The target is an EthD domain-containing protein from Actinomycetota.

Target sequence: MATLTVLYTKPEADAEAFLAEYKSDHLPIAAKFPKMTSHTTTVFSGTPRGTEAPYYVMFVGTWASQEDMQAAMGDPSIMEASKHAMGMTQKYGNKAEMLIGDEA

Starting minibinder sequence: SNPLYALPQATAELMLSRFKKQPPIPYNERVAGLLEELLRLIAEDASYKEVDDSMDKVIEGVKAQ

Computed backbone of the complex, before any changes:
């Protein structure tokens, strides 16, 4: 099982508008990733100590194998999603990170 | 590098890594060249428009293969 994770920091202003644009415009692009078996989005509310979480939104896409995920990287949807995310983070002033992973 | 380009950079690196796998996915010189140009622009902290336009060229190049 292979994963692609994208973590977004919280915008200093208009975080709810960022989340709305992420859900309405970004997720439909990400849903096109070939052979992806599932995806989740998490909105972080804070830490157990009641402090602000270091991230606001986490996307996790899952493939059955590293081979399937690597095959998806030949599709234009991956760069289309990255282009849209760059536009969102420029607009809202927040940051994003990408991580790849495997099942332990 | 410019944190605005973190996802474009990571995406381009991930797409290029396909050409190094075993068994090899067929190397596409045109697409690889477009990805390397995008990475060069990012390394040089090029303008948003230059990076955005270069991303469009990658998308179109991938669609054409």
């Amino acid at each position: 099982m292979a994963t692609l994770t994208v973590l977004y920091t919280k915008p200093e202003a208009d975080a709810e508008a960022f989340l709305a644009e992420y859900k309405s415009d970004h997720l439909p692009i990400a849903a096109k990733f070939p052979k992806m078996t599932s995806h989740t989005t998490t909105v972080f509310s804070g830490t157990p100590r009641g402090t602000e979480a270091p991230y606001y939104v986490m996307f996790v896409g899952t493939w059955a194998s590293q081979e399937d995920m690597q095959a998806a990287m030949g599709d234009p949807s991956i760069m289309e999603a990255s282009k849209h995310a760059m536009g969102m983070t420029q607009k809202y002033g927040n940051k994003a990170e990408m991580l790849i992973g495997d099942e332990a | 590098s410019n944190p605005l380009y973190a996802l474009p950079q990571a995406t381009a690196e991930l797409m290029l890594s396909r050409f190094k796998k075993q068994p090899p996915i067929p190397y596409n010189e045109r697409v690889a060249g477009l990805l390397e140009e995008l990475l060069r622009l990012i390394a040089e902290d090029a303008s948003y428009k230059e990076v955005d336009d270069s991303m469009d060229k990658v998308i179109e190049g991938v669609k054409a293969q």

All structures and binding outcomes here are computational estimates, and none has been measured.

The first step makes two swaps, T11->I and Y48->T, in the starting binder, our reference until something outranks it. T11, in helix 1, touches target I78 and M79 and hydrogen-bonds to S82; Y48, in helix 3, rests against target M86 and Q90. The pair is predicted to be severely damaging. I11 adds target M98 but lacks the hydrogen bond, T48 hardly reaches its partners, and binder V51 and D52 lose target M86. Either the missing hydroxyl at 11 or the missing ring at 48 could be responsible.

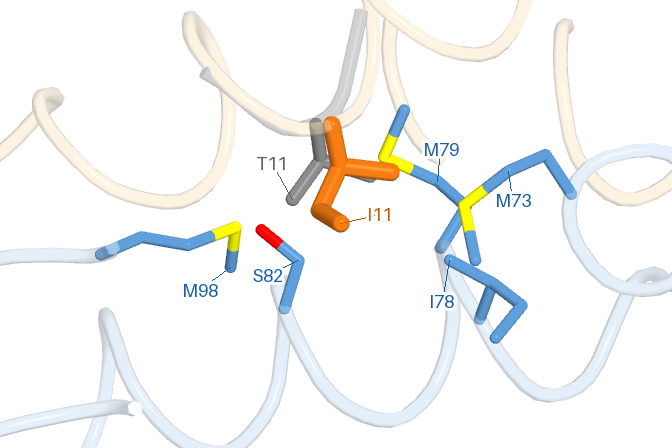
T11->I near target I78, M79 and S82, with the old side chain gray, the new one orange and target residues blue. The close-ups each come from a single predicted structure, whose polar contacts are dashed; the text goes by what most predictions agree on, which may be fewer bonds.

Next comes L7->F in helix 1, where leucine contacts target V6, A96, E97 and M98 and makes a backbone hydrogen bond to S82. The variant is inferior by the score. F7 reaches target A85 but gives up E97 and the hydrogen bond, while binder P3 leaves target K95. The ring may shift this end of the helix without enough compensation.

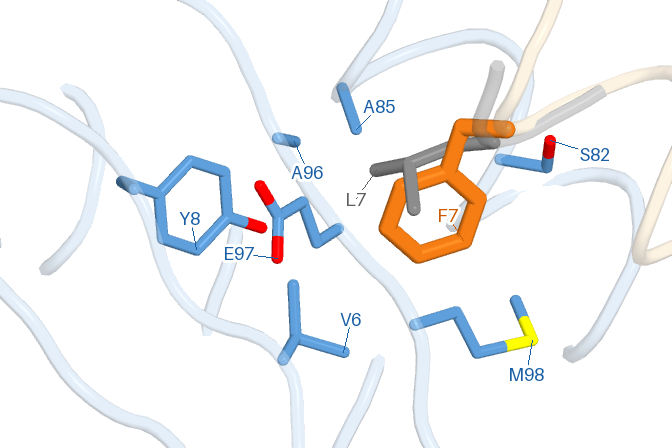
L7->F among target V6, A85, A96 and M98.

In helix 3, M55->W is paired with I59->N. M55 lies against target M79, S82, K83 and M86, and I59 against target M79 and E80. Weaker binding is predicted. W55 hydrogen-bonds to the target M79 backbone but loses M86, N59 keeps only M79, and some helix 1 contacts rearrange. Rigid tryptophan may fit less well than flexible methionine, although this step cannot separate the swaps.

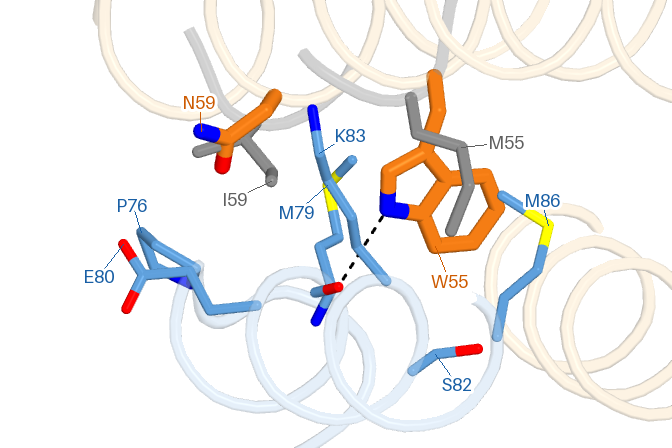
M55->W and I59->N facing target M79, E80, K83 and M86.

V62->I enlarges a helix 3 residue that touches target D75 and P76. The swap is predicted to be tolerated, without enough benefit to be kept. I62 retains target P76 alone, and binder M15 picks up target M73. This edge of the interface probably has room for an extra carbon.

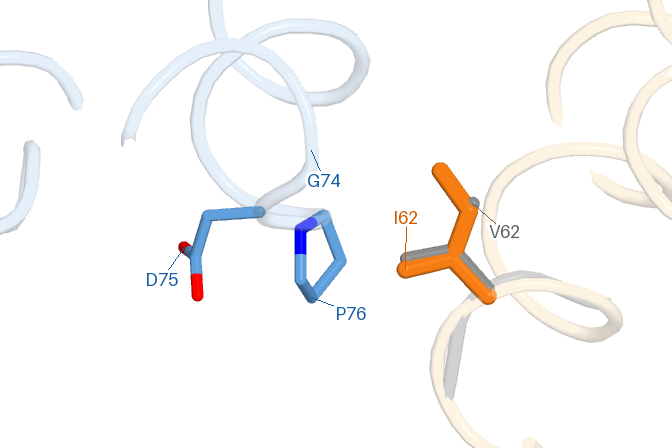
V62->I beside target D75 and P76.

With A12->F, a ring replaces a helix 1 methyl group that only grazes target M79. The design is about level by the score, so alanine stays. F12 now rests on M79, and other contacts appear nearby, but binder P3 loses target K95, and binder L7 loses target E97 and its bond to S82. Gains and losses may cancel.

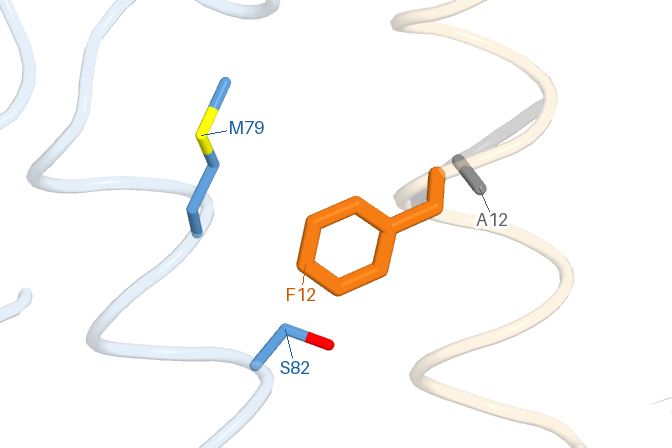
A12->F near target M79 and S82.

The swap V51->N alters a helix 3 valine that sits against target M86. This variant is predicted to bind far more weakly. It cannot be placed reliably on the target, so its contacts are unknown. A plausible cause is the cost of burying a polar amide beside a nonpolar methionine.

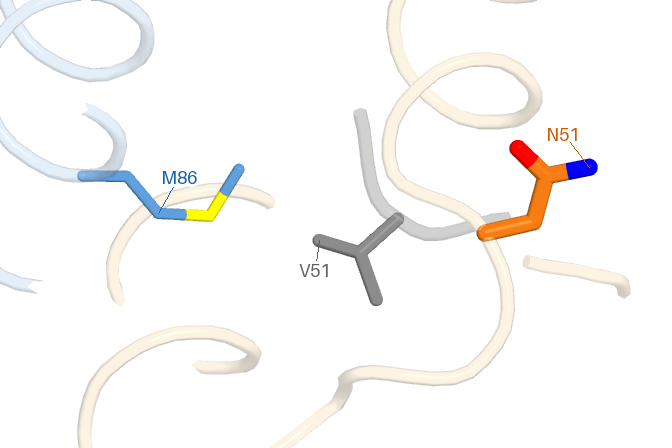
V51->N by target M86, with the variant laid onto the reference's pose.

Back in helix 1, A10->Y accompanies T11->L. A10 touches target M98, while T11 meets target I78 and M79 and bonds to S82. Together they are predicted to be damaging. Y10 finds no new partner, L11 loses S82 entirely, and binder L7 no longer bonds to that serine either. Both designs that replace T11 fall behind, which suggests its hydroxyl matters, though each carries another swap.

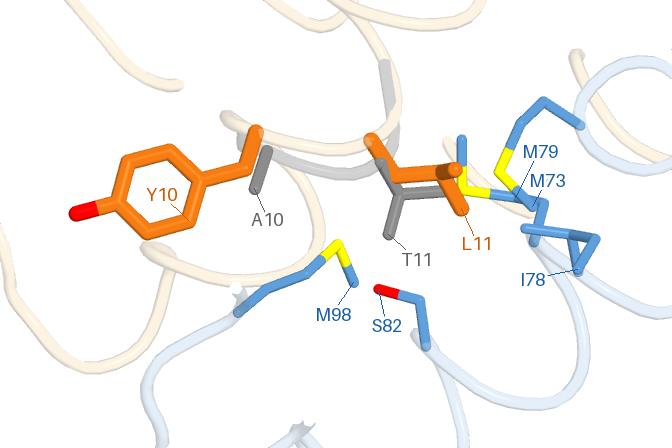
T11->L and A10->Y with target I78, M79, S82 and M98.

The next step combines L35->D in helix 2 with I59->V. L35 scarcely reaches target M79, whereas I59 contacts both M79 and E80. The result is far inferior by the score, and no trustworthy bound arrangement emerges. Since L35 has so little contact with the target, it may support the binder's own core, where a charge would be costly; the shorter V59 could also contribute.

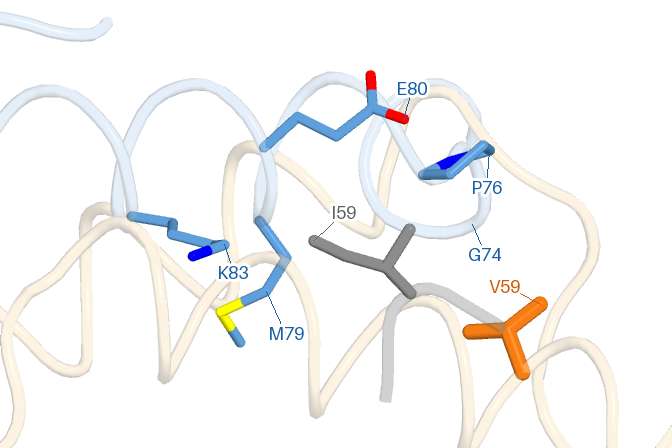
I59->V near target M79 and E80, with the variant superimposed on the reference's pose.

A12->Y returns to the alanine at the fringe of target M79. The model predicts weaker binding. Y12 contacts M79 and hydrogen-bonds to its backbone, yet binder L7 loses target E97 and the S82 bond, and binder A10 loses target M98. As with phenylalanine, bulk here seems to disturb the start of helix 1, and a new hydrogen bond need not repay that.

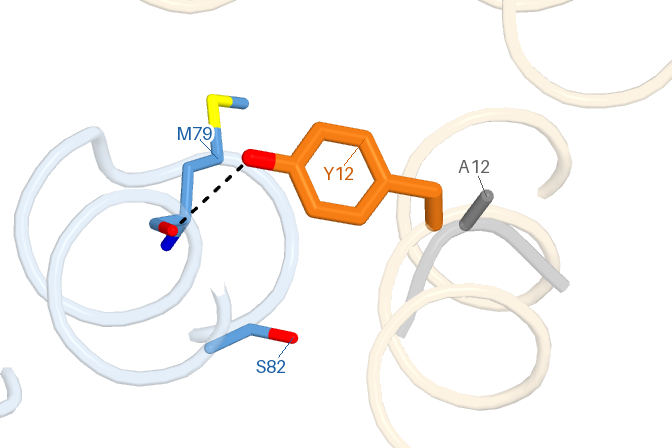
A12->Y alongside target M79 and S82.

Early in helix 1, L4->Y replaces a leucine lying against target M86 and Q90. By the score, this is inferior to the reference. Y4 touches target T89, Q90 and G93 but leaves M86, so covering that methionine may be worth more than reaching farther along the surface.

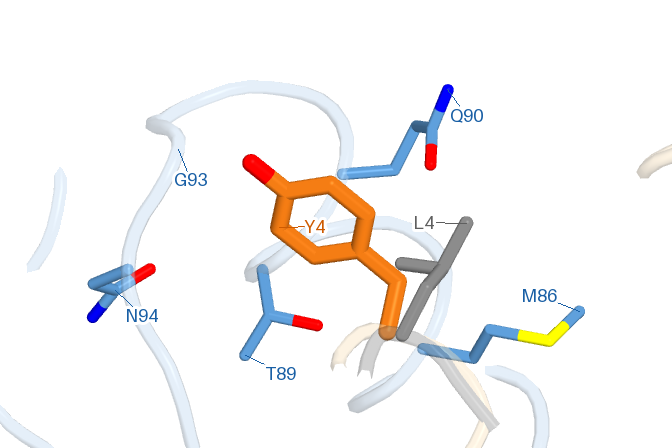
L4->Y near target M86, T89, Q90 and G93.

L4->N changes the same neighbor of target M86 and Q90, now together with L38->V, at a helix 2 leucine that touches target M79. The combination is predicted to be damaging. N4 hydrogen-bonds to target Q90 but loses M86, and V38 makes no consistent target contact. Each swap withdraws a nonpolar contact from a methionine, so either could explain the decline.

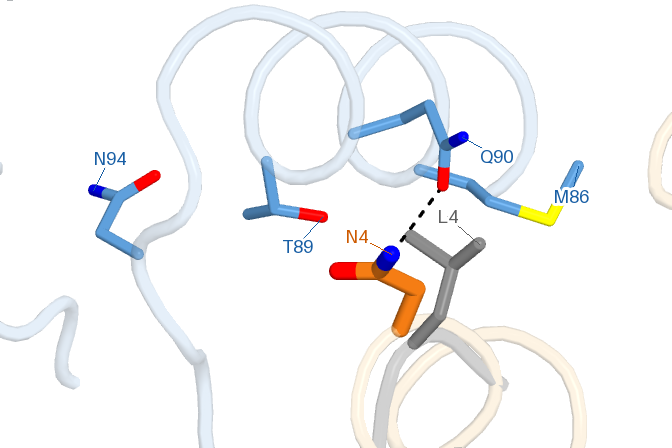
L4->N beside target M86 and Q90.

Now L7->Y is combined with D52->F. L7 contacts target V6, A96, E97 and M98, with its backbone bond to S82; D52, in helix 3, forms a salt bridge with target K83 and touches M86. This design is predicted to bind more tightly and becomes the reference, carrying both swaps forward. Y7 lies against target V6, S82, A85, A96 and M98, and F52 against target K83 and M86. Elsewhere, binder M15, R18 and I59 gain contacts, while binder K21 leaves target Q70.

F52 may cover the methionine and the lysine's hydrocarbon stem well enough to outweigh the lost salt bridge, and Y7 reaches S82 as F7 did not. Neither swap is tested alone, so the credit belongs to the pair.

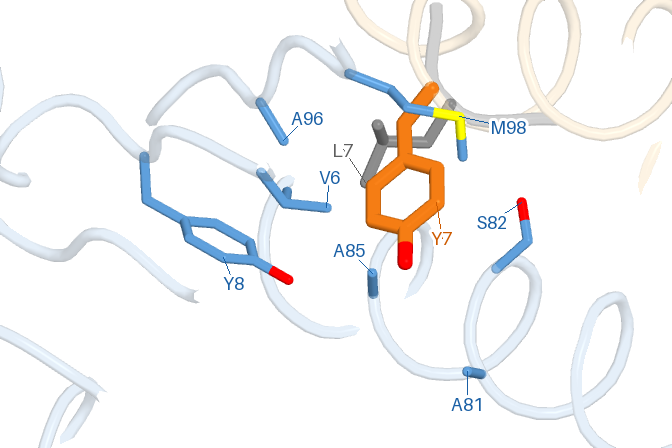
L7->Y among target V6, S82, A85, A96 and M98.

R18->Y, late in helix 1, replaces an arginine that hydrogen-bonds to the backbone of target Q70 and A71 and touches Q70, M73 and G74. The swap is predicted to be advantageous and joins the reference. Y18 rests against target A71, M73 and G74 without those bonds, and binder L14 gains target M98. A flat ring probably suits the surface left open by glycine's lack of a side chain.

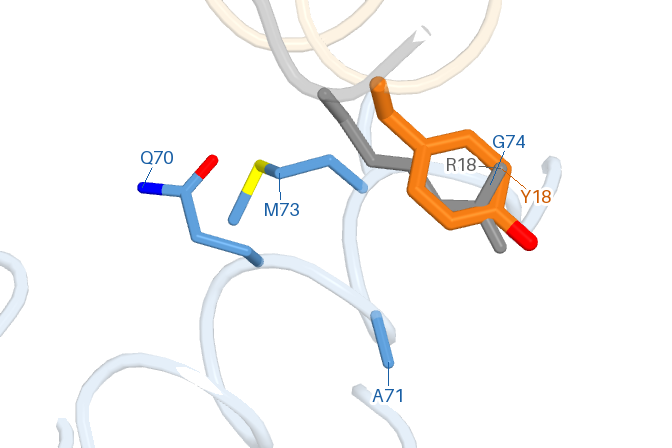
R18->Y next to target Q70, A71, M73 and G74.

The following step pairs F52->K with V62->I. F52 covers target K83 and M86, and V62 meets target D75 and P76. Binding is predicted to weaken, so neither is adopted. K52 retains only target K83, I62 only target P76, and binder D56 loses its packing against K83. Because V62->I was tolerated in the earlier reference, suspicion falls on K52, which uncovers M86 and puts like charges together.

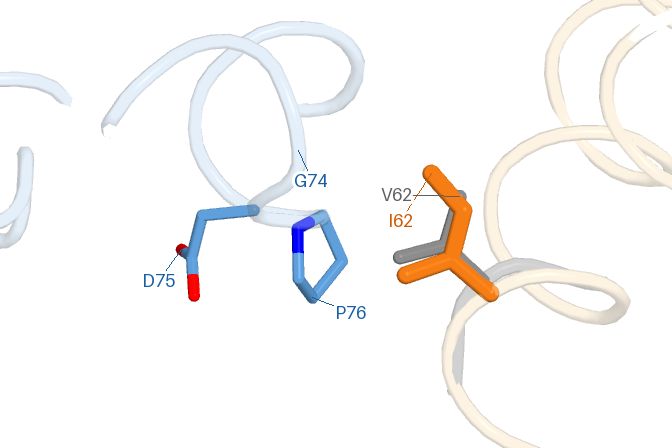
V62->I with target G74, D75 and P76.

L14->M changes a helix 1 leucine in contact with target M73, M98 and I100. Predicted binding is essentially unchanged, and leucine remains. M14 keeps M73 and M98 and trades I100 for the target's own L4, apparently exchanging one nonpolar contact for an equivalent one.

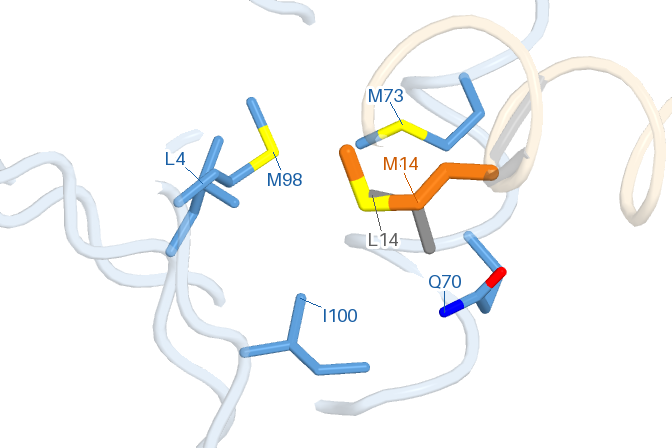
L14->M among target L4, M73, M98 and I100.

One position along, M15->E puts an acid where methionine touches target M73, I78 and M79. The change is predicted to be tolerated, though it is not kept. E15 holds the same partners and adds a hydrogen bond to the target M79 backbone. Its hydrocarbon stem may preserve the packing while the bond offsets the cost of the charge.

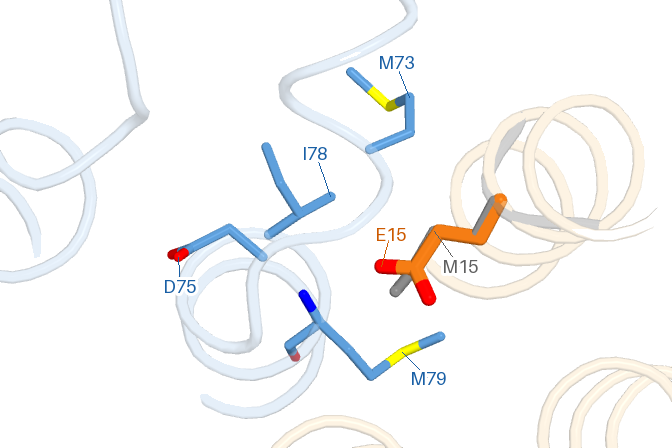
M15->E facing target M73, I78 and M79.

I59->N now appears alone, at an isoleucine touching target M79, E80 and K83. The variant is comparable by the score, leaving the reference in place. N59 only brushes target P76, M79 and E80, so close packing here seems dispensable. This points toward M55->W as the cause of the earlier pair's decline, although the reference has changed since.

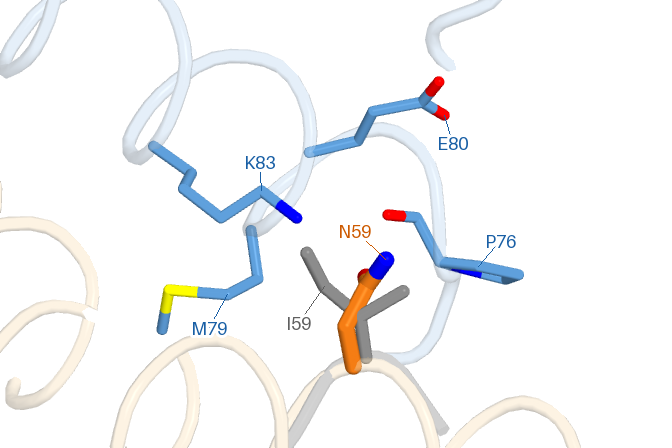
I59->N near target P76, M79, E80 and K83.

I59->L alters the branching of that same neighbor of target M79, E80 and K83. It is predicted to bind about as tightly, and isoleucine stays. L59 exchanges target K83 for P76, consistent with a permissive position.

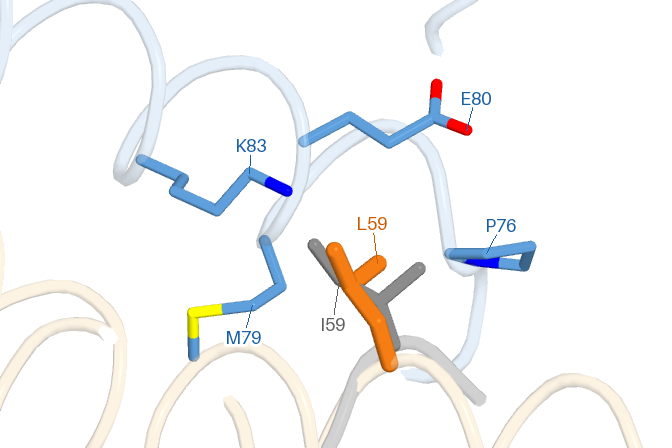
I59->L beside target P76, M79, E80 and K83.

The best design overall carries L7->Y, R18->Y and D52->F. It is far superior to the start by the score, and its interface is predicted with confidence.

Final sequence: SNPLYAYPQATAELMLSYFKKQPPIPYNERVAGLLEELLRLIAEDASYKEVFDSMDKVIEGVKAQ

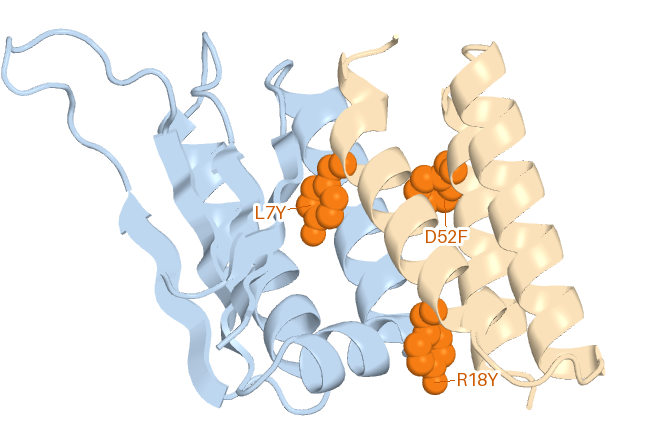
The final complex, with the target pale blue, the binder pale orange and binder Y7, Y18 and F52 as orange spheres.

The predictions favor a binder whose helices 1 and 3 give broad nonpolar cover to target M73, M79, M86 and M98. Around target M86, they favor leucine at binder position 4, valine at 51 and, on evidence from paired swaps, rings at 48 and 52 and methionine at 55. Along helix 1, tyrosine at 18 has the clearest support, tyrosine at 7 is favored together with F52, and threonine at 11 appears useful for its hydrogen bond to target S82. Binder positions 14, 15, 59 and 62 allow some variation.

The changes to avoid, by these predictions, are a polar residue at binder position 51, tyrosine at 4 or 12, phenylalanine alone at 7, and probably aspartate at 35 or lysine at 52. Throughout, preserving a close nonpolar fit, especially over target M86, appears more valuable than adding hydrogen bonds.